# A helical minibinder against a Snodgrassella bactofilin

## The site

The chemical problem at this site is how to cover exposed aromatic and aliphatic side chains while accommodating the charged and polar groups scattered among them. The target, a bactofilin family protein from Snodgrassella, presents this mixture across strands, helices and loops, and the binder is a 64-residue helical miniprotein. All structures and binding effects described here, however plausible, are computed rather than measured.

Target sequence: MIITSEWLEANNFGHDYINEFNRRFPSGEADALKVLKKWEELGYFAFAMWLLDELPSKMEPLVIEEYKGGDIYYPGDVHIKKECMLTGNIIVNGTLSVDGKLIVKGRRFILGNVNSKIVVITNDGNISGGVEADNIAIDDSGSIHGDVRTRELTIYADGYILGDVYAEKTNISAFGGIFGKVEVVKSSDNK

Starting binder: MSFEERKRAIEMVEEALDIAEELGLNMEESNDLLIELMREYGFDPDEDGEYIQLVLHQAMKKRR

Modelled complex:
Amino acid sequence: MIITSEWLEANNFGHDYINEFNRRFPSGEADALKVLKKWEELGYFAFAMWLLDELPSKMEPLVIEEYKGGDIYYPGDVHIKKECMLTGNIIVNGTLSVDGKLIVKGRRFILGNVNSKIVVITNDGNISGGVEADNIAIDDSGSIHGDVRTRELTIYADGYILGDVYAEKTNISAFGGIFGKVEVVKSSDNK
Amino acid sequence: MSFEERKRAIEMVEEALDIAEELGLNMEESNDLLIELMREYGFDPDEDGEYIQLVLHQAMKKRR
């Protein structure tokens, strides 16, 4: 997937973005993964997020046997085959699937949708997309911005969800909240 | 970030974008402004910087 200055102009990336791209890639073109890696190296997270939002197609799913830490910027689905505690941010154009437990804490965030068995969000952690899991716990200013489908949802302290919630069971702290619609569903309806 | 901190971050970012547009600030000037506003709004550039970049991204996306 090749990024060009002309493509960036056509998709309204703005003058500063295009100038920085041309400085870093003087030929006026580069592979999308090389561009994402450059933005990651420079700490230009907003540039990486913009590029991932606008890419016209997903790359093949990235399969990771075990999360080794750090950031992941990927234009497609990511599948981590073991439990995962974030030590960096994950930004995907698609879905992050984690086999087992996913822990998001310490101001770490995921931009993208999440599919897991158990999701724990605490200490200012955030998932900015939708979440589907068997069990979700949100604590200590953790949050989900998208819609939630789960068997059991527990919100402790001031945890919150902005989207709609479809769950078999909920237990919501008086200091936390769900800002969307809450529907109680049967387990056969949670696909 | 708590819900109230998120609201404060959104307010800060919107102010930064408004000022940058009004004054025609370039990228470096806009970044310097954002850092100054973070201090005024009670955010730490080192600890909160990546989260503020997420909020900034969402705000800019809405303005497109």

Each mutant is made from the best design so far and compared with it. Mutations always refer to the binder.

## Helix 3 and the outlying contacts

p.Ser2Lys+p.Glu5Arg+p.Met27Tyr+p.Gln58Asp is predicted to weaken binding sharply. In the starting design, binder Met27 lies against target Asp16 and Phe47, Glu5 sits near the like charge of target Asp124, and Ser2 and Gln58 only graze the surface. The mutant cannot be placed reliably, so its contacts offer no explanation.

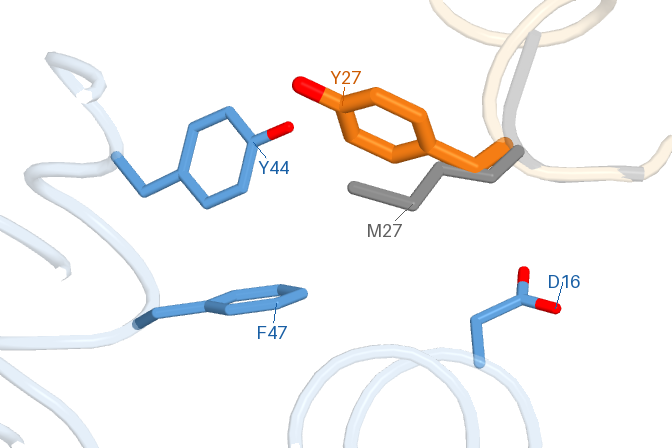
p.Met27Tyr laid onto the earlier pose, with the old side chain gray, the new one orange, and target Asp16, Tyr44 and Phe47 blue. These views use one predicted model apiece and draw its polar contacts as dashes; the text goes by what most predictions agree on, which may be fewer bonds.

p.Glu50Leu+p.Gln53Val pushes predicted binding steeply downward, again without a dependable pose. Binder Gln53 is peripheral, but Glu50 rests on target Phe45, hydrogen-bonds to Asn89 and forms a salt bridge with Arg108. Leucine can make neither polar interaction, which may account for the loss.

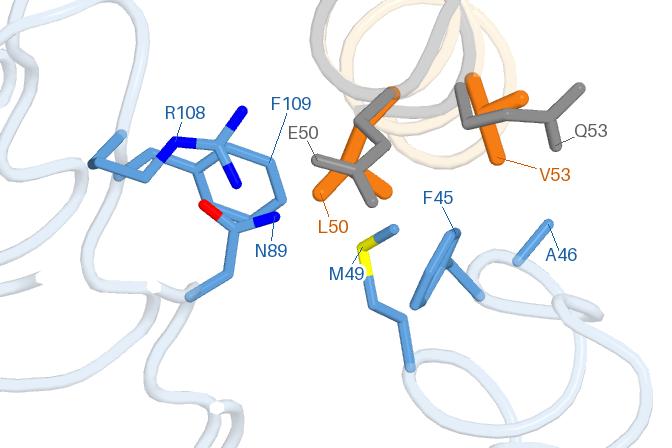
p.Glu50Leu+p.Gln53Val laid onto the earlier pose, near target Phe45, Met49, Asn89 and Arg108.

p.Tyr51Gln+p.Leu54Val, compared with the starting design, is predicted to enhance affinity. Both positions are in helix 3. Where binder Tyr51 hardly reaches the target, glutamine hydrogen-bonds to the backbone of target Arg107 and Asp124. Valine keeps leucine's contact with target Phe109 but gives up Leu111. Smaller side chains may let the helix seat better, and both mutations are carried forward.

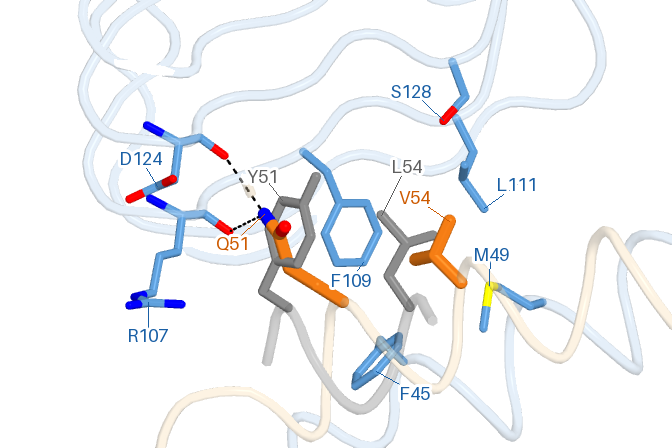
p.Tyr51Gln+p.Leu54Val with target Arg107, Phe109, Leu111 and Asp124.

Introduce p.Phe3Gln+p.Glu5Leu+p.Met27Glu+p.Val54Phe and the expected result is a decline in binding. Binder Phe54 extends to target Leu111 and Ser128, and Glu27 bonds to the backbone of target His15 and Asp16, though close to the latter's negative charge. Binder Gln3 loses target Leu162, Leu5 makes no lasting contact, and Gln51 releases target Asp124. Bulk at position 54 may disturb its neighbors.

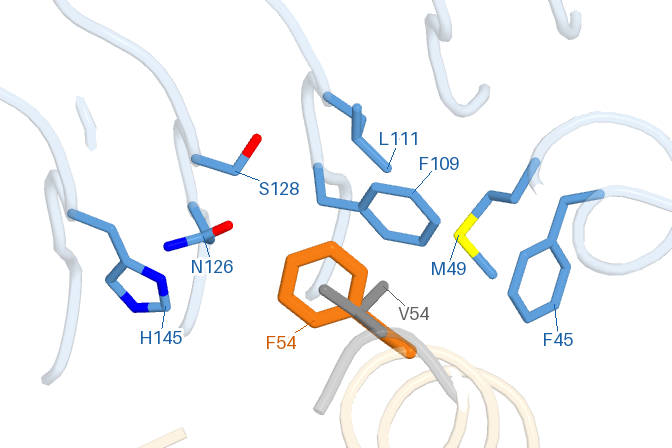
p.Val54Phe with target Phe109, Leu111 and Ser128.

The predicted effect of p.Glu47Trp+p.Asp48Trp is that binding gets much weaker. Binder Trp47 gains a backbone hydrogen bond to target Arg107, but Trp48 only brushes the arginine with which Asp48 forms a salt bridge. Acids probably suit this positively charged loop better than large rings do.

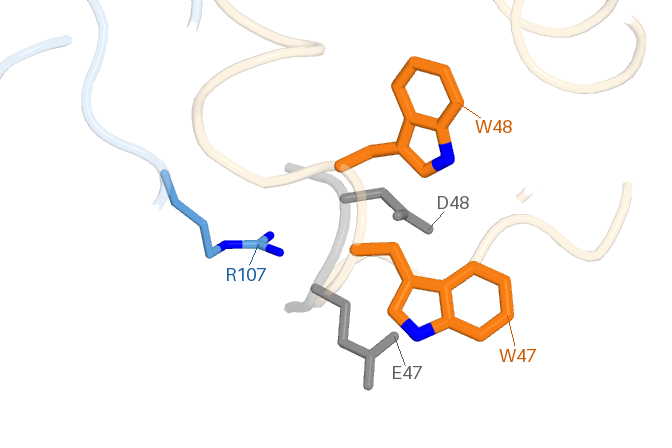
p.Glu47Trp+p.Asp48Trp beside target Arg107, with the old binder laid onto the new pose.

## Helix 1 and the target's strands

p.Arg6Val+p.Gln58Asn weakens binding in the model. Binder Arg6, in helix 1, spans target His145, Tyr160 and Leu162, whereas valine falls short of the histidine. Position 58 stays marginal. The salt bridge from binder Asp48 also disappears, so the cost may extend beyond the shortened side chain.

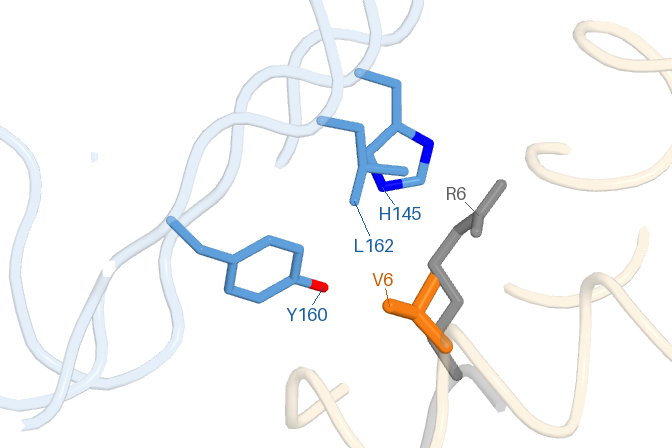
p.Arg6Val with target His145, Tyr160 and Leu162.

p.Arg6Asp+p.Gln58Phe drives predicted binding far downward and leaves no trustworthy pose. A short carboxylate would be a poor cover for the target rings and leucine beneath binder Arg6, although the new bulk at the previously marginal position 58 could also contribute.

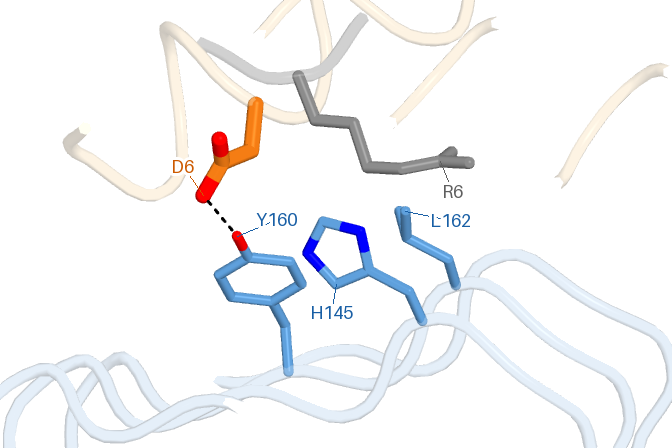
p.Arg6Asp with target His145, Tyr160 and Leu162.

p.Glu5Asp+p.Glu47His+p.Val54Tyr+p.Arg64Lys is predicted to reduce affinity greatly. Binder Tyr54 trades target Phe109 for Leu111 and Ser128, and hydrogen-bonds to Asn126 and His145. Binder His47 leans on target Arg107, Lys64 retains the salt bridge to target Glu54, and Asp5 has no steady partner. As in the Phe54 mutant, binder Gln51 loses target Asp124. The new bonds may not repay the cost of accommodating a ring.

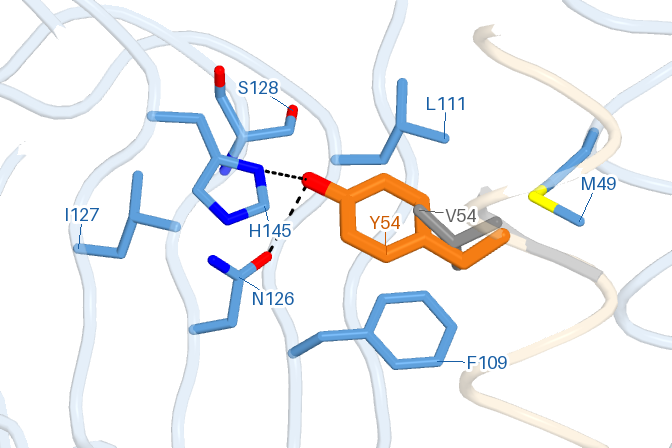
p.Val54Tyr with target Phe109, Leu111, Asn126, Ser128 and His145.

Introduce p.Arg6Phe+p.Glu50Asp and the model gives an improvement in binding. Binder Phe6 gives up target Tyr160 but keeps His145 and Leu162, plausible partners for an uncharged ring. Binder Asp50 loses the hydrogen bond to target Asn89 and lies against Phe109 as well as Phe45. Binder Gln51 exchanges its bond to target Asp124 for contact with Phe109, so that bond appears dispensable. Both mutations are kept, with their separate contributions unknown.

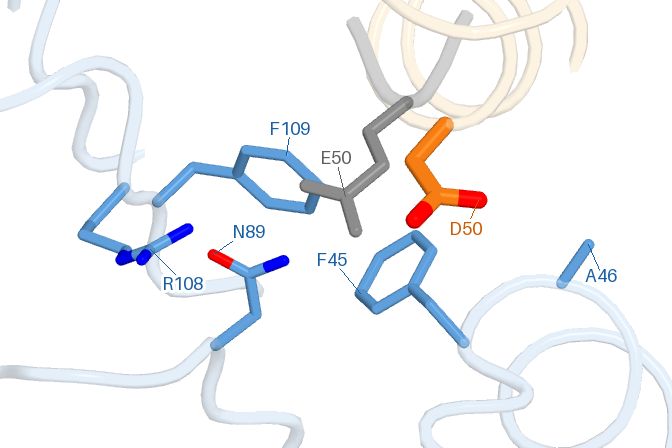
p.Glu50Asp with target Phe45, Asn89 and Phe109.

## The target's helical edge and the binder's amino-terminal end

The expected effect of p.Phe3Ile+p.Gln53Arg+p.His57Arg+p.Gln58Asn is that binding gets stronger. Binder Arg57 turns histidine's hydrogen bond with target Asp53 into a salt bridge and lies along Met49, Trp50 and Leu111. Its long stem and charged tip seem well matched to this mixed patch. The other mutations shed contacts: Ile3 leaves target Leu162 while holding Tyr160 and Phe179, Arg53 loses a hydrogen bond to target Trp50, and Asn58 loses those to target Ser128 and His145. Arg57 is thus a plausible, untested source of the gain. All four are carried forward.

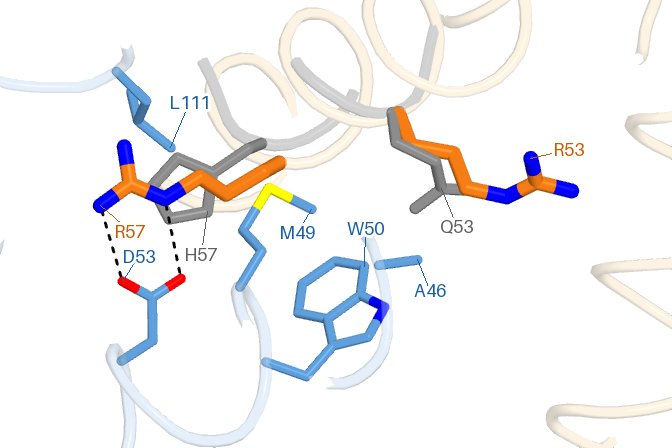
p.Gln53Arg+p.His57Arg with target Ala46, Met49, Trp50, Asp53 and Leu111.

p.Met1Tyr+p.Met27Ala is expected to weaken binding severely. Binder Tyr1 keeps methionine's backbone-to-backbone bond with target Asp124 and its bond to Tyr160, and adds contact with Arg107. In helix 2, Ala27 loses target Gly14, as does the neighboring Glu28. Loosening this outer contact may outweigh anything the tyrosine adds.

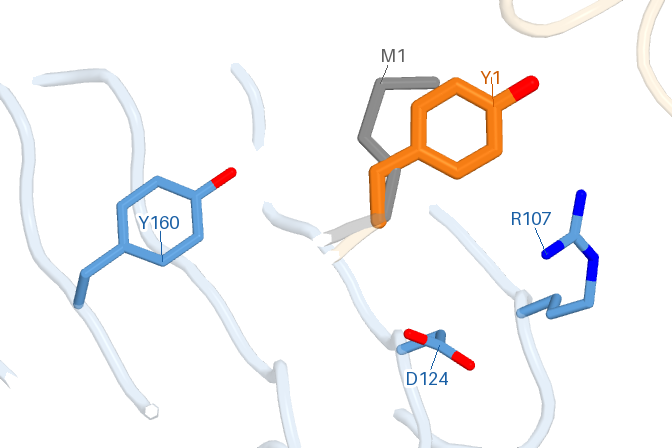
p.Met1Tyr with target Arg107, Asp124 and Tyr160.

p.Phe6Thr+p.Arg53Lys moves predicted binding downward. Position 53 remains peripheral, while binder Thr6 replaces the ring's packing on target His145 and Leu162 with a hydrogen bond to Tyr160. Binder Met1 also loses its backbone pairing with target Asp124. As with valine, a small side chain seems to cover too little here.

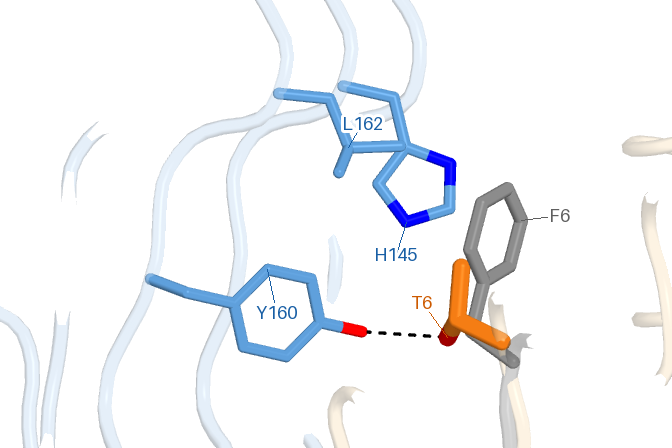
p.Phe6Thr with target His145, Tyr160 and Leu162.

## Around target Phe109 and the Gly14 loop

p.Glu47Lys+p.Val54Asp, compared with the best design so far, is predicted to reduce affinity drastically, and no reliable pose emerges. Binder Val54 now sits against target Phe45 and Leu111, where an aspartate would probably be costly to shield from water. Binder Lys47 would also bring positive charge toward target Arg107.

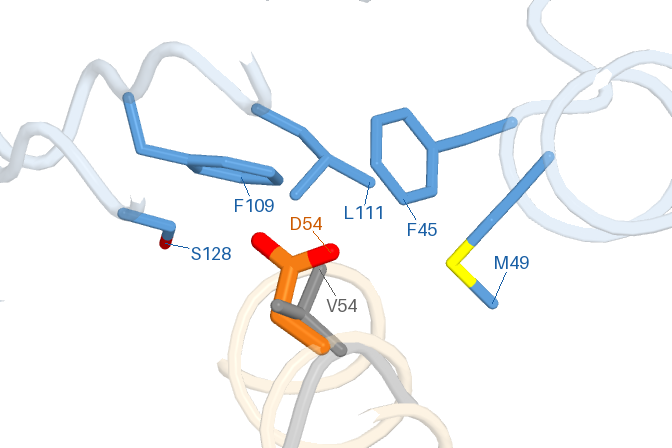
p.Val54Asp laid onto the earlier pose, near target Phe45, Phe109 and Leu111.

Introduce p.Ile3Trp+p.Glu28Thr+p.Gln51Trp+p.Val54His and what the model gives is a large decline in binding. Binder Trp3 adds target Leu162 and Trp51 stays on target Phe109, but His54 loses target Phe45. Binder Thr28 abandons glutamate's hold on the target loop from Gly14 to Asp16. Binder Asp50 and Arg57 also lose packing, suggesting that the rings unsettle helix 3.

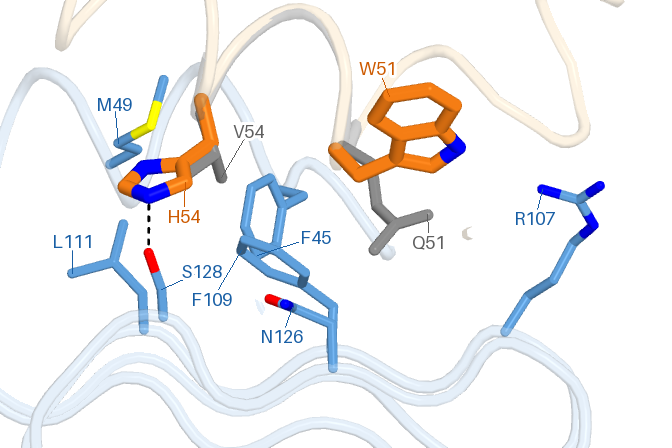
p.Gln51Trp+p.Val54His with target Phe45, Arg107, Phe109 and Leu111.

The predicted effect of p.Glu28Leu+p.Gln51Glu is that binding gets weaker. Binder Glu51 keeps target Phe109 and gains a salt bridge to Arg107. Binder Leu28 touches target Asp16 but loses glutamate's packing on Gly14 and His15 and its hydrogen bonds to the backbone of His15 and Asp16. Those bonds may be worth the nearby like charge.

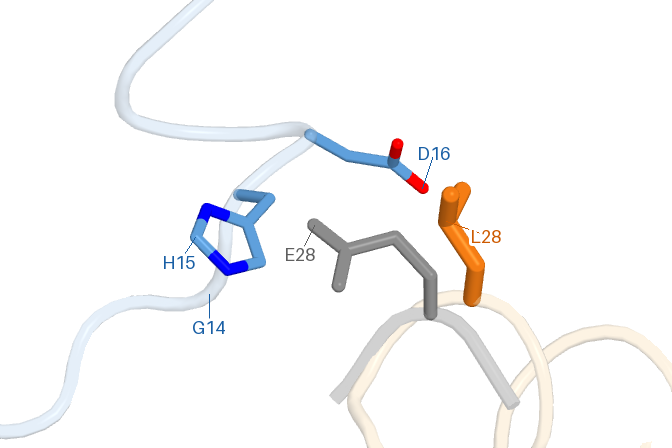
p.Glu28Leu with target Gly14, His15 and Asp16.

p.Ser2Phe+p.Asp50Ile substantially weakens predicted binding. Binder Phe2 packs against target Asp158, which serine only skims, and Ile50 keeps aspartate's partners, target Phe45 and Phe109. Elsewhere, binder Met1 loses its backbone pairing with target Asp124, and Glu28 its bond to target Asp16. The result echoes the Leu50 mutant, though the local contacts do not explain it.

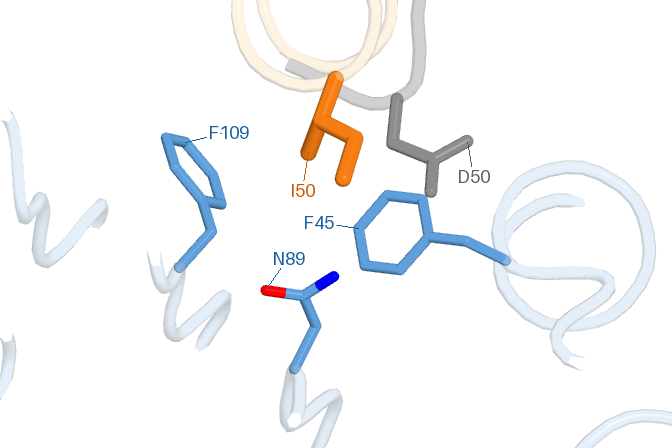
p.Asp50Ile with target Phe45, Asn89 and Phe109.

p.Gln51Lys+p.Val54Leu sends predicted binding sharply downward. Binder Lys51 keeps target Phe109 but lies against the like-charged Arg107. Binder Leu54 retains target Leu111 and exchanges Phe45 for Met49 and Phe109, while Glu28 loosens its hold on the target loop. Repulsion, crowding or both could be responsible.

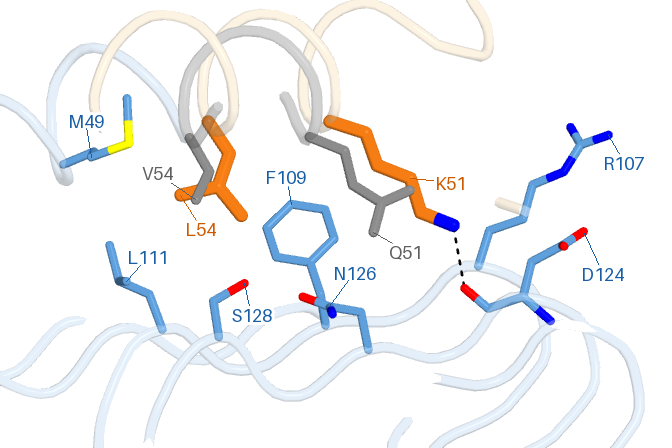
p.Gln51Lys+p.Val54Leu with target Met49, Arg107, Phe109 and Leu111.

## The whole interface

The best design overall carries p.Phe3Ile+p.Arg6Phe+p.Glu50Asp+p.Tyr51Gln+p.Gln53Arg+p.Leu54Val+p.His57Arg+p.Gln58Asn. It is predicted to bind far better than the starting design, with a confidently modelled interface.

Final binder: MSIEEFKRAIEMVEEALDIAEELGLNMEESNDLLIELMREYGFDPDEDGDQIRVVLRNAMKKRR

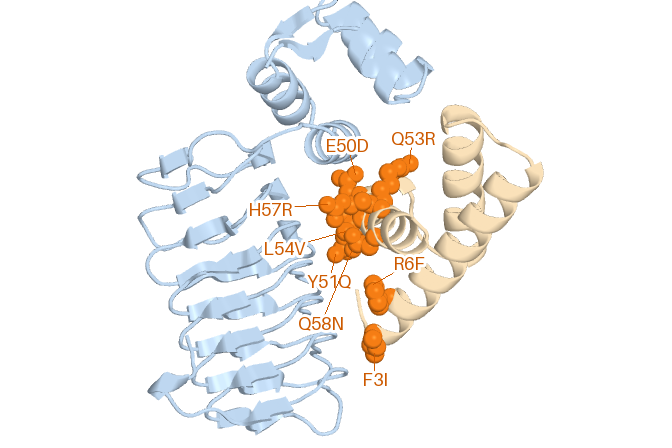
The final complex, with the target pale blue, the binder pale orange, and side chains that differ from the start shown as orange spheres.

No mutation is tested alone, so these preferences are inferences. Along binder helix 3, the predictions favor an acid at 48 facing target Arg107, a short acid at 50 beside target Phe45 and Phe109, and glutamine at 51. They favor a compact valine at 54 against target Phe45 and Leu111, and an arginine at 57 that crosses target Met49 and Trp50 to reach Asp53, which binder Lys61 also engages.

At the amino-terminal end, they favor keeping the backbone of binder Met1 paired with target Asp124, a hydrophobic residue at 3 over target Tyr160 and Phe179, and a broad ring at 6 over target His145 and Leu162. In helix 2, they favor Met27 against target Gly14 and Glu28 bonded to the adjoining backbone.

The predictions disfavor small side chains at binder position 6, aliphatic ones at 50, larger or charged ones at 54, and lysine or tryptophan near target Arg107. Added contacts often accompany weaker predicted binding, so a new interaction is best judged by whether the rest of the interface stays in place.